# Shaping a minibinder against a putative restriction endonuclease domain

This site asks a binder to cover a greasy helical face, rich in methionine, valine and alanine, while satisfying the charged side chains and polar backbone around it. The target is a putative restriction endonuclease domain-containing protein from Anaerolineae, and the binder is a helical minibinder of 67 residues. All structures and binding outcomes here are computed, not measured.

Target sequence: MFLQQQMTAEEFIALAEQHPDKRFDFIDGEIVEVSPKPLHGMIQVNFAAALHAYNKRNPVGVVYTEVLHVLHDVKFIPDISINHATLDDYLTDPPLIAIEIRSDTQSRASQRRKAQDYIQHGTPLVVLVLPGEGFEVFRPGKEAAVLSLDDVFDGGDELPGFKAVVRDMLMF

Starting binder: SAEIEAVREDIRIAERGIEKMRPVIDDLKAEGSSAANSKFLAGLTNPNRGFTKVDLPKLRAELARLQ

This is the structural model for those sequences.
């Protein structure tokens, strides 16, 4: 068994450019090819649309979809994030918010570890989306808030005045 | 059959995602270029990612195969 070198951000971007028809994620430090279902994409669209509309009225940053973030050498590809503007191919500052939509192949334990990794590396707000169930919302120093379909997600200090009914974000 | 209806539902979801994203895409195009808007727009319009726009031809082919 060989110890493998960890892939650099530039190596990952080259890999992704060579496979434009594929989608990748980082799960427990490993690169994994993923094939999310249309429901995953629709939820991503719902967040992108809602945050875009919010950001036009209340600028808090730049909305990104599936852009690589390298935080203290830990790689993340959030489904949706808000961060500062950049001309680079990836970001090295923690996003204001990271949204991760659970796929069928990812355990809840693995998804929660990813949320805690975001928090530990400086992200103040992480939303884990559980299709058909609700949200788990993570903030530093707090227990995760569990939101069901009829609850309202409140953006708090990070997204002042942003409110969305959970069911509306999970609808298709 | 249950399999056919599941694929039809996936098609409906993909079509709704495309319609919902269209005004966001139009806004970004109308706002003009910045590197950030270009990356957001590229993510939304990539025909080769597993985003709703790319999945529709695959889903329609699968439905045809099952029928």
């Amino acid at each position: 068994m060989f110890l493998q070198q960890q892939m650099t951000a530039e190596e990952f971007i080259a890999l992704a450019e060579q496979h434009p028809d594929k989608r990748f994620d980082f799960i427990d430090g490993e690169i994994v090819e993923v094939s999310p279902k249309p429901l995953h994409g629709m939820i991503q669209v719902n967040f992108a649309a809602a945050l875009h509309a919010y950001n036009k009225r209340n600028p808090v940053g730049v909305v990104y979809t599936e852009v690589l973030h390298v935080l203290h050498d830990v790689k993340f590809i959030p489904d949706i994030s808000i961060n500062h503007a950049t001309l680079d191919d990836y970001l090295t500052d923690p996003p204001l918010i990271a949204i991760e939509i659970r796929s069928d192949t990812q355990s809840r334990a693995s998804q929660r570890r990813k949320a805690q990794d975001y928090i530990q590396h400086g992200t103040p707000l992480v939303v884990l989306v559980l299709p058909g169930e609700g949200f788990e919302v993570f903030r530093p120093g707090k227990e995760a808030a569990v939101l069901s379909l009829d609850d309202v997600f409140d953006g708090g200090d990070e997204l002042p005045g942003f409110k969305a009914v959970v069911r509306d974000m999970l609808m298709f | 059959s249950a399999e056919i209806e599941a694929v039809r539902e996936d098609i409906r979801i993909a079509e709704r995602g495309i319609e919902k994203m269209r005004p966001v895409i139009d806004d970004l195009k109308a706002e003009g270029s910045s590197a950030a808007n270009s990356k957001f727009l590229a993510g939304l319009t990539n025909p080769n990612r597993g985003f709703t726009k790319v999945d529709l031809p695959k889903l329609r082919a699968e439905l045809a195969r099952l029928q």

Every substitution is in the binder. Each candidate is built on and compared with the reference, the best design so far.

## Glu9 to Tyr and Ile13 to Val

Both original residues contact the target's terminal Phe172, and Ile13 also meets Pro38 and Met42. Predicted affinity is essentially unchanged, so the starting design stays the reference. Tyr9 and Val13 keep the same partners, suggesting some latitude in side-chain size here.

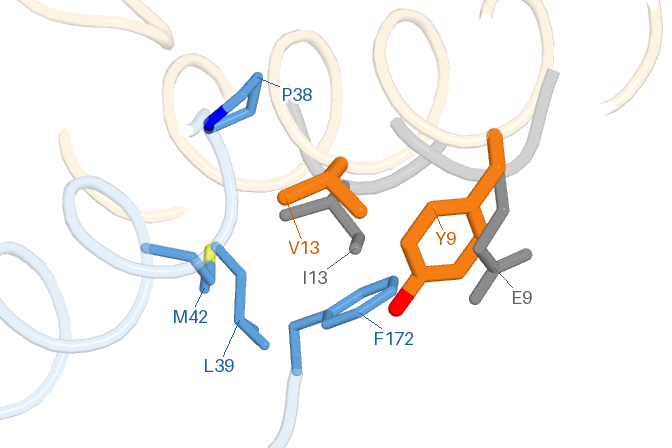
Ile13 to Val and Glu9 to Tyr near target Pro38, Met42 and Phe172, with old side chains gray, new ones orange and target residues blue. In every panel, a dashed line is a polar contact in that particular model; the text follows the consensus of the predictions, so the two can differ.

## Arg16 to Phe and Lys20 to Ser

Arg16 lies against target Met42 and Phe172, hydrogen-bonding to the latter's backbone. Lys20 covers target Val45 and hydrogen-bonds to Asn46. The pair is predicted to weaken binding greatly, and no reliable placement emerges. Serine is probably too short for either of lysine's jobs, though Phe16 may share the blame.

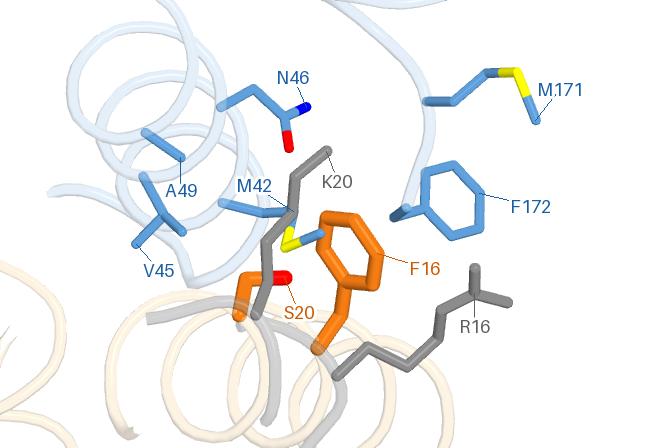
Lys20 to Ser and Arg16 to Phe, overlaid on the reference pose near target Met42, Val45, Asn46 and Phe172.

## Glu9 to Arg and Lys20 to Met

Glu9 rests on target Phe172, while Lys20 spans Val45 and Asn46. This candidate comes out far behind in the prediction, with its position uncertain. Methionine offers a long nonpolar chain but no amine, so losing the bond to Asn46 is a plausible cause.

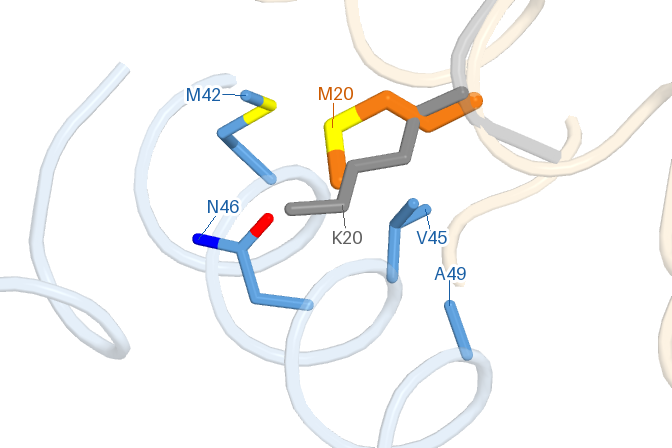
Lys20 to Met beside target Met42, Val45 and Asn46.

## Met21 to Tyr and Lys39 to Ile

Met21 touches target Val45. Lys39 lies along target Tyr64, hydrogen-bonds to the Asp88 backbone and forms a salt bridge with Asp89. Predicted affinity is much lower, and the complex is poorly defined. Isoleucine cannot offer that acidic loop a charge, and tyrosine may crowd the helical face.

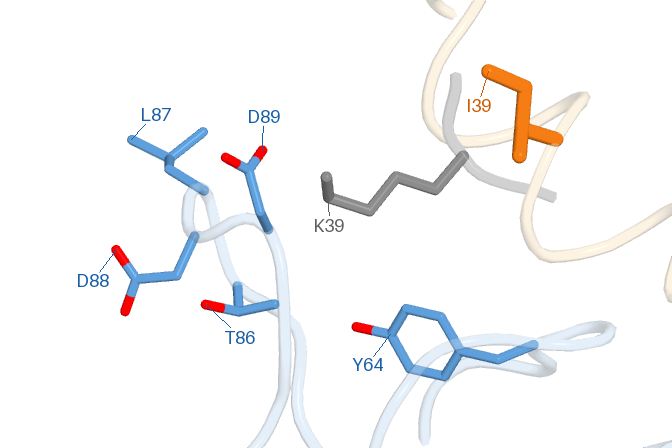
Lys39 to Ile, overlaid on the reference pose near target Tyr64, Asp88 and Asp89.

## Ser38 to Ala and Gly50 to Gln

Neither original residue, both in the second helix, has a steady target contact. The change is computed to be strongly favorable, and this candidate becomes the reference.

Ala38 still has no steady partner, and Gln50 only grazes target Arg23. The binder shifts: Lys20 gains target Met42 and Lys39 gains Leu87, while binder Ala35 and Ala36 lose contacts. Both new residues favor helices more than the old ones, so a steadier helix may explain the gain, though neither can be credited alone.

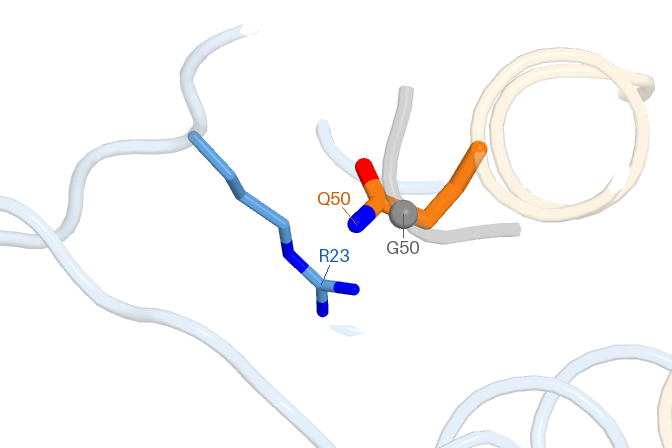
Gly50 to Gln beside target Arg23.

## Asp27 to Glu and Gly43 to Arg

Asp27 hydrogen-bonds to target His52 and pairs with Lys56. Gly43 makes a backbone hydrogen bond with target Thr65. These substitutions are expected to hurt badly, leaving no dependable binding geometry. So close an approach to the target's strand probably leaves little room for arginine, and the longer acid may also fit poorly.

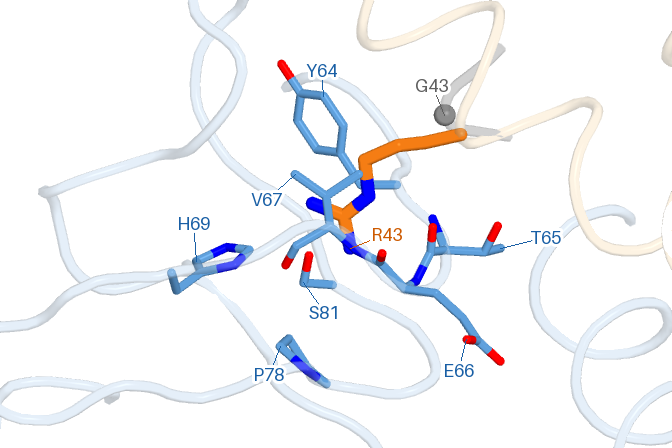
Gly43 to Arg, overlaid on the reference pose near target Tyr64, Thr65 and Glu66.

## Glu31 to Phe and Phe51 to Leu

Glu31 has no regular partner, whereas Phe51 sits against target Pro38 and Gly41. Predicted affinity falls sharply, and the binder cannot be placed with confidence. Leucine may cover the flat patch at glycine less well than a ring, although Phe31 could also contribute.

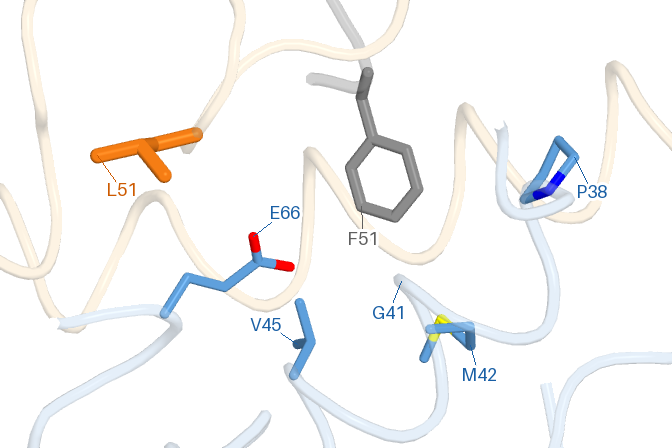
Phe51 to Leu, overlaid on the reference pose near target Pro38 and Gly41.

## Glu9 to Tyr and Gly43 to Leu

Glu9 contacts target Phe172, and Gly43 bonds to Thr65 through its backbone. The candidate falls far behind in the prediction, without a settled pose. Tyr9 is tolerated in an earlier candidate, so suspicion falls on position 43, where charged and nonpolar bulk both accompany large losses.

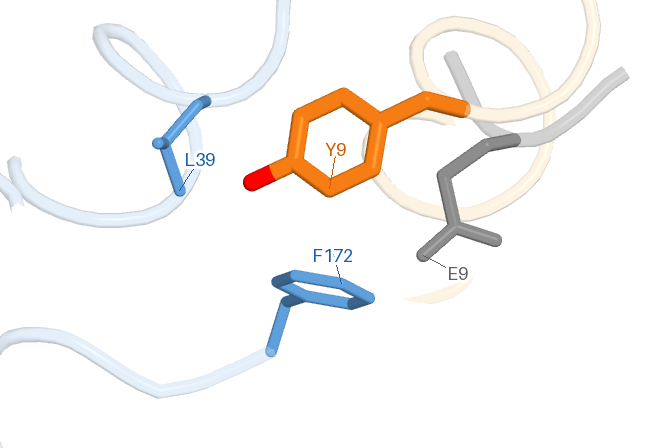
Glu9 to Tyr, overlaid on the reference pose near target Leu39 and Phe172.

## Arg16 to Leu and Thr45 to Glu

Arg16 touches target Phe172 and hydrogen-bonds to its backbone, while Thr45 brushes target Thr65. The pair is computed to be highly unfavorable. Leu16 meets target Met42 and Phe172 without the hydrogen bond, and Glu45 has no steady partner. Other contacts come and go without clearly explaining the loss.

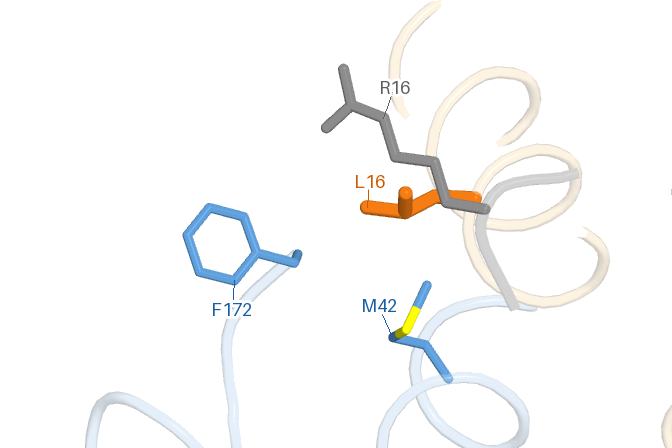
Arg16 to Leu beside target Met42 and Phe172.

## Ala36 to Leu and Leu44 to Gln

Ala36 lightly touches target Leu87. Leu44 rests on target Val63 and makes a backbone hydrogen bond to Thr65. Binding is predicted to weaken severely, and no trustworthy arrangement appears. Glutamine may be too polar for this spot, or Leu36 too large for its own.

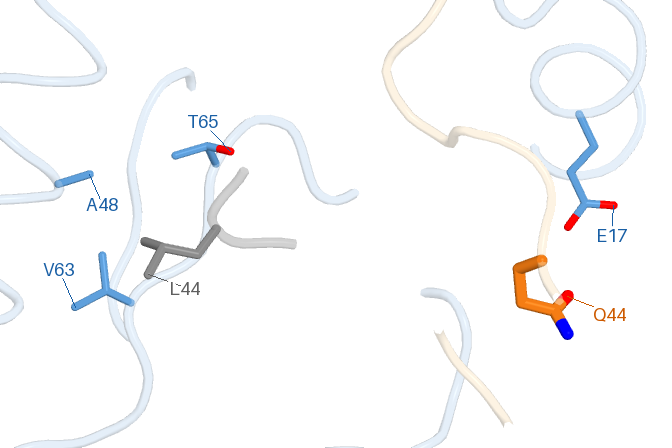
Leu44 to Gln, overlaid on the reference pose near target Ala48, Val63 and Thr65.

## Glu31 to Gln and Pro47 to Lys

Glu31 lacks a steady contact, and Pro47 lies against target Gln44, Val45 and Thr65. Predicted affinity is higher, making this candidate the reference.

Lys47 hydrogen-bonds to target Gln44 and forms a salt bridge with Glu66, despite the like charge of nearby Arg23. Gln31 skims target His52 and Lys56, and binder Lys39 trades Leu87 for Tyr64 and the Asp88 backbone. Lysine's polar partners offer the likeliest explanation, but its effect is not isolated.

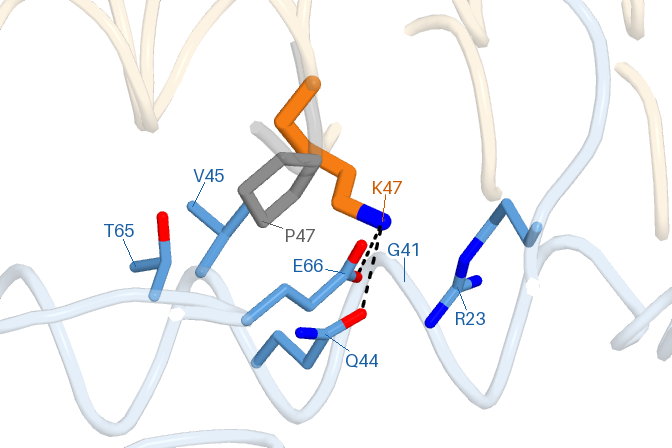
Pro47 to Lys among target Arg23, Gln44 and Glu66.

## Ala14 to Ser and Asp55 to Phe

Ala14 just reaches target Pro38, and Asp55 has no lasting contact. The candidate comes out level in the prediction and is not kept. Ser14 behaves like alanine, while Phe55 covers target Pro36, Lys37 and Pro38. That gain may be offset as binder Phe51 leaves Pro38 and Arg49 loses target Pro20 and Asp21.

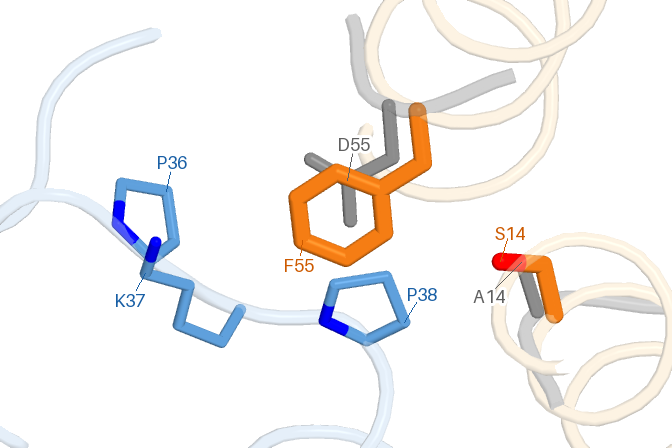
Asp55 to Phe and Ala14 to Ser near target Pro36, Lys37 and Pro38.

## Val24 to Asn and Phe40 to Met

Val24 contacts target Ala49 and His52, and Phe40 nestles among Ala48, His52 and Val63. This pair is expected to hurt greatly, and the docking becomes uncertain. Adding polarity while removing a rigid ring probably undermines the nonpolar cluster around His52.

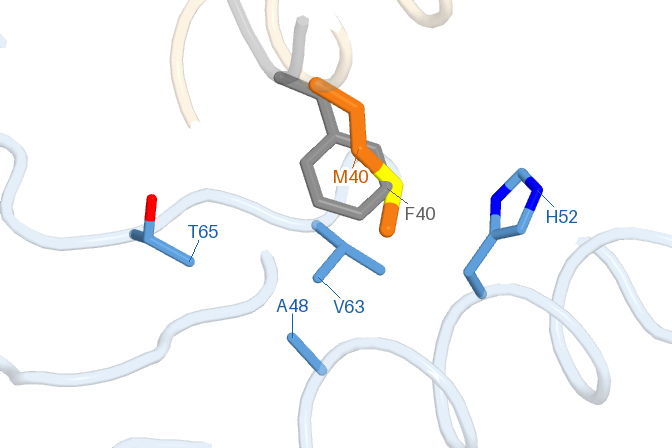
Phe40 to Met among target Ala48, His52 and Val63.

## Glu9 to Arg and Asp55 to Phe

Glu9 now only brushes target Phe172, and Asp55 has no steady partner. Predicted affinity holds about even, and the reference stands. Arg9 lies against Phe172. Phe55 again covers target Pro36 through Pro38 as binder Phe51 loses Pro38, suggesting that the rings compete. Tolerance of Arg9 here points toward Met20 as the cause of the earlier loss.

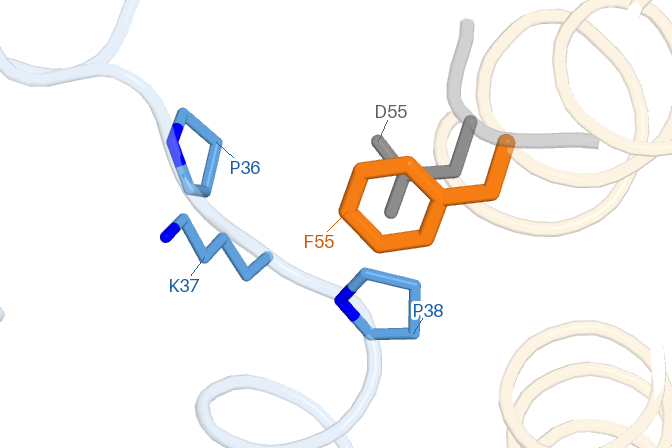
Asp55 to Phe beside target Pro36, Lys37 and Pro38.

## Asp27 to Ser and Leu44 to His

Asp27 bonds to target His52 and Lys56, while Leu44 lightly contacts Ala48 and Thr65. The result is computed to be very unfavorable, with no well-defined pose. Serine cannot keep the salt bridge, and histidine again makes position 44 more polar, so either could be responsible.

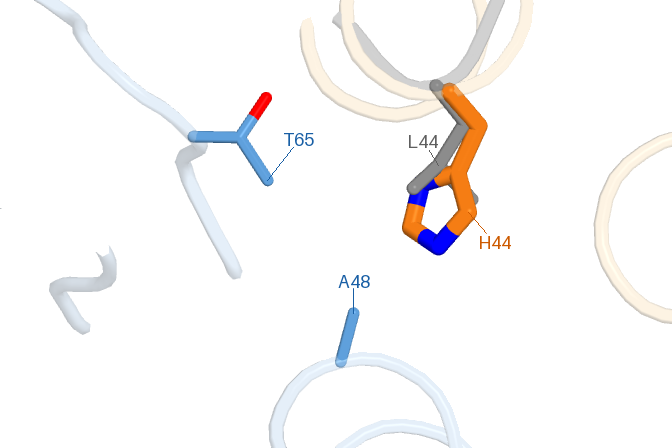
Leu44 to His, overlaid on the reference pose near target Ala48 and Thr65.

## Arg16 to Leu and Met21 to Val

Arg16 now only grazes target Met42 and Phe172, and Met21 rests on Val45. Predicted binding is about the same, so neither substitution is kept. Leu16 skims Met42, and Val21 preserves the Val45 contact. This casts suspicion on Glu45 in the earlier Leu16 candidate, although the reference has since changed.

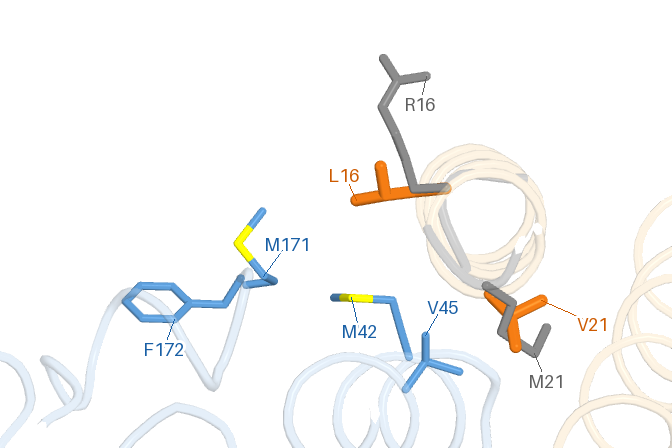
Arg16 to Leu and Met21 to Val near target Met42, Val45 and Phe172.

## The resulting design

The best design carries Ser38 to Ala, Gly50 to Gln, Glu31 to Gln and Pro47 to Lys. It comes out far ahead of the start in the prediction, with a confidently modelled interface.

Final binder: SAEIEAVREDIRIAERGIEKMRPVIDDLKAQGSSAANAKFLAGLTNKNRQFTKVDLPKLRAELARLQ

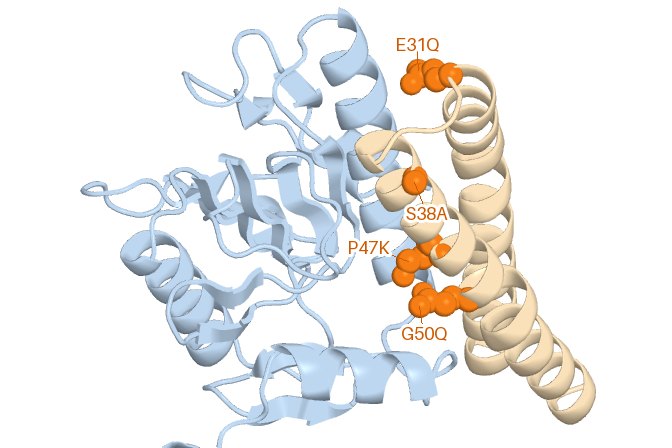
The whole final complex, with the target pale blue, the binder pale orange and side chains that differ from the start as orange spheres.

## What this target wants

The predictions favor a nonpolar center: binder Ile13 or valine at target Pro38 and Met42, methionine or valine at binder position 21, Val24 and Phe40 around target His52, and Phe51 over target Gly41. Around it they favor matched polar groups, with binder Lys20 at target Asn46, Asp27 at His52 and Lys56, Lys39 at the Asp88 loop, Lys47 at Gln44 and Glu66, and Arg49 at Asp21. Helix-friendly residues at binder positions 38 and 50 also appear useful.

They disfavor bulk at binder Gly43, polar replacements for Leu44, an acid at position 45 and loss of those charged anchors, although each inference rests on paired substitutions. Binder position 9 seems permissive, and extra aromatic coverage from position 55 brings no predicted gain.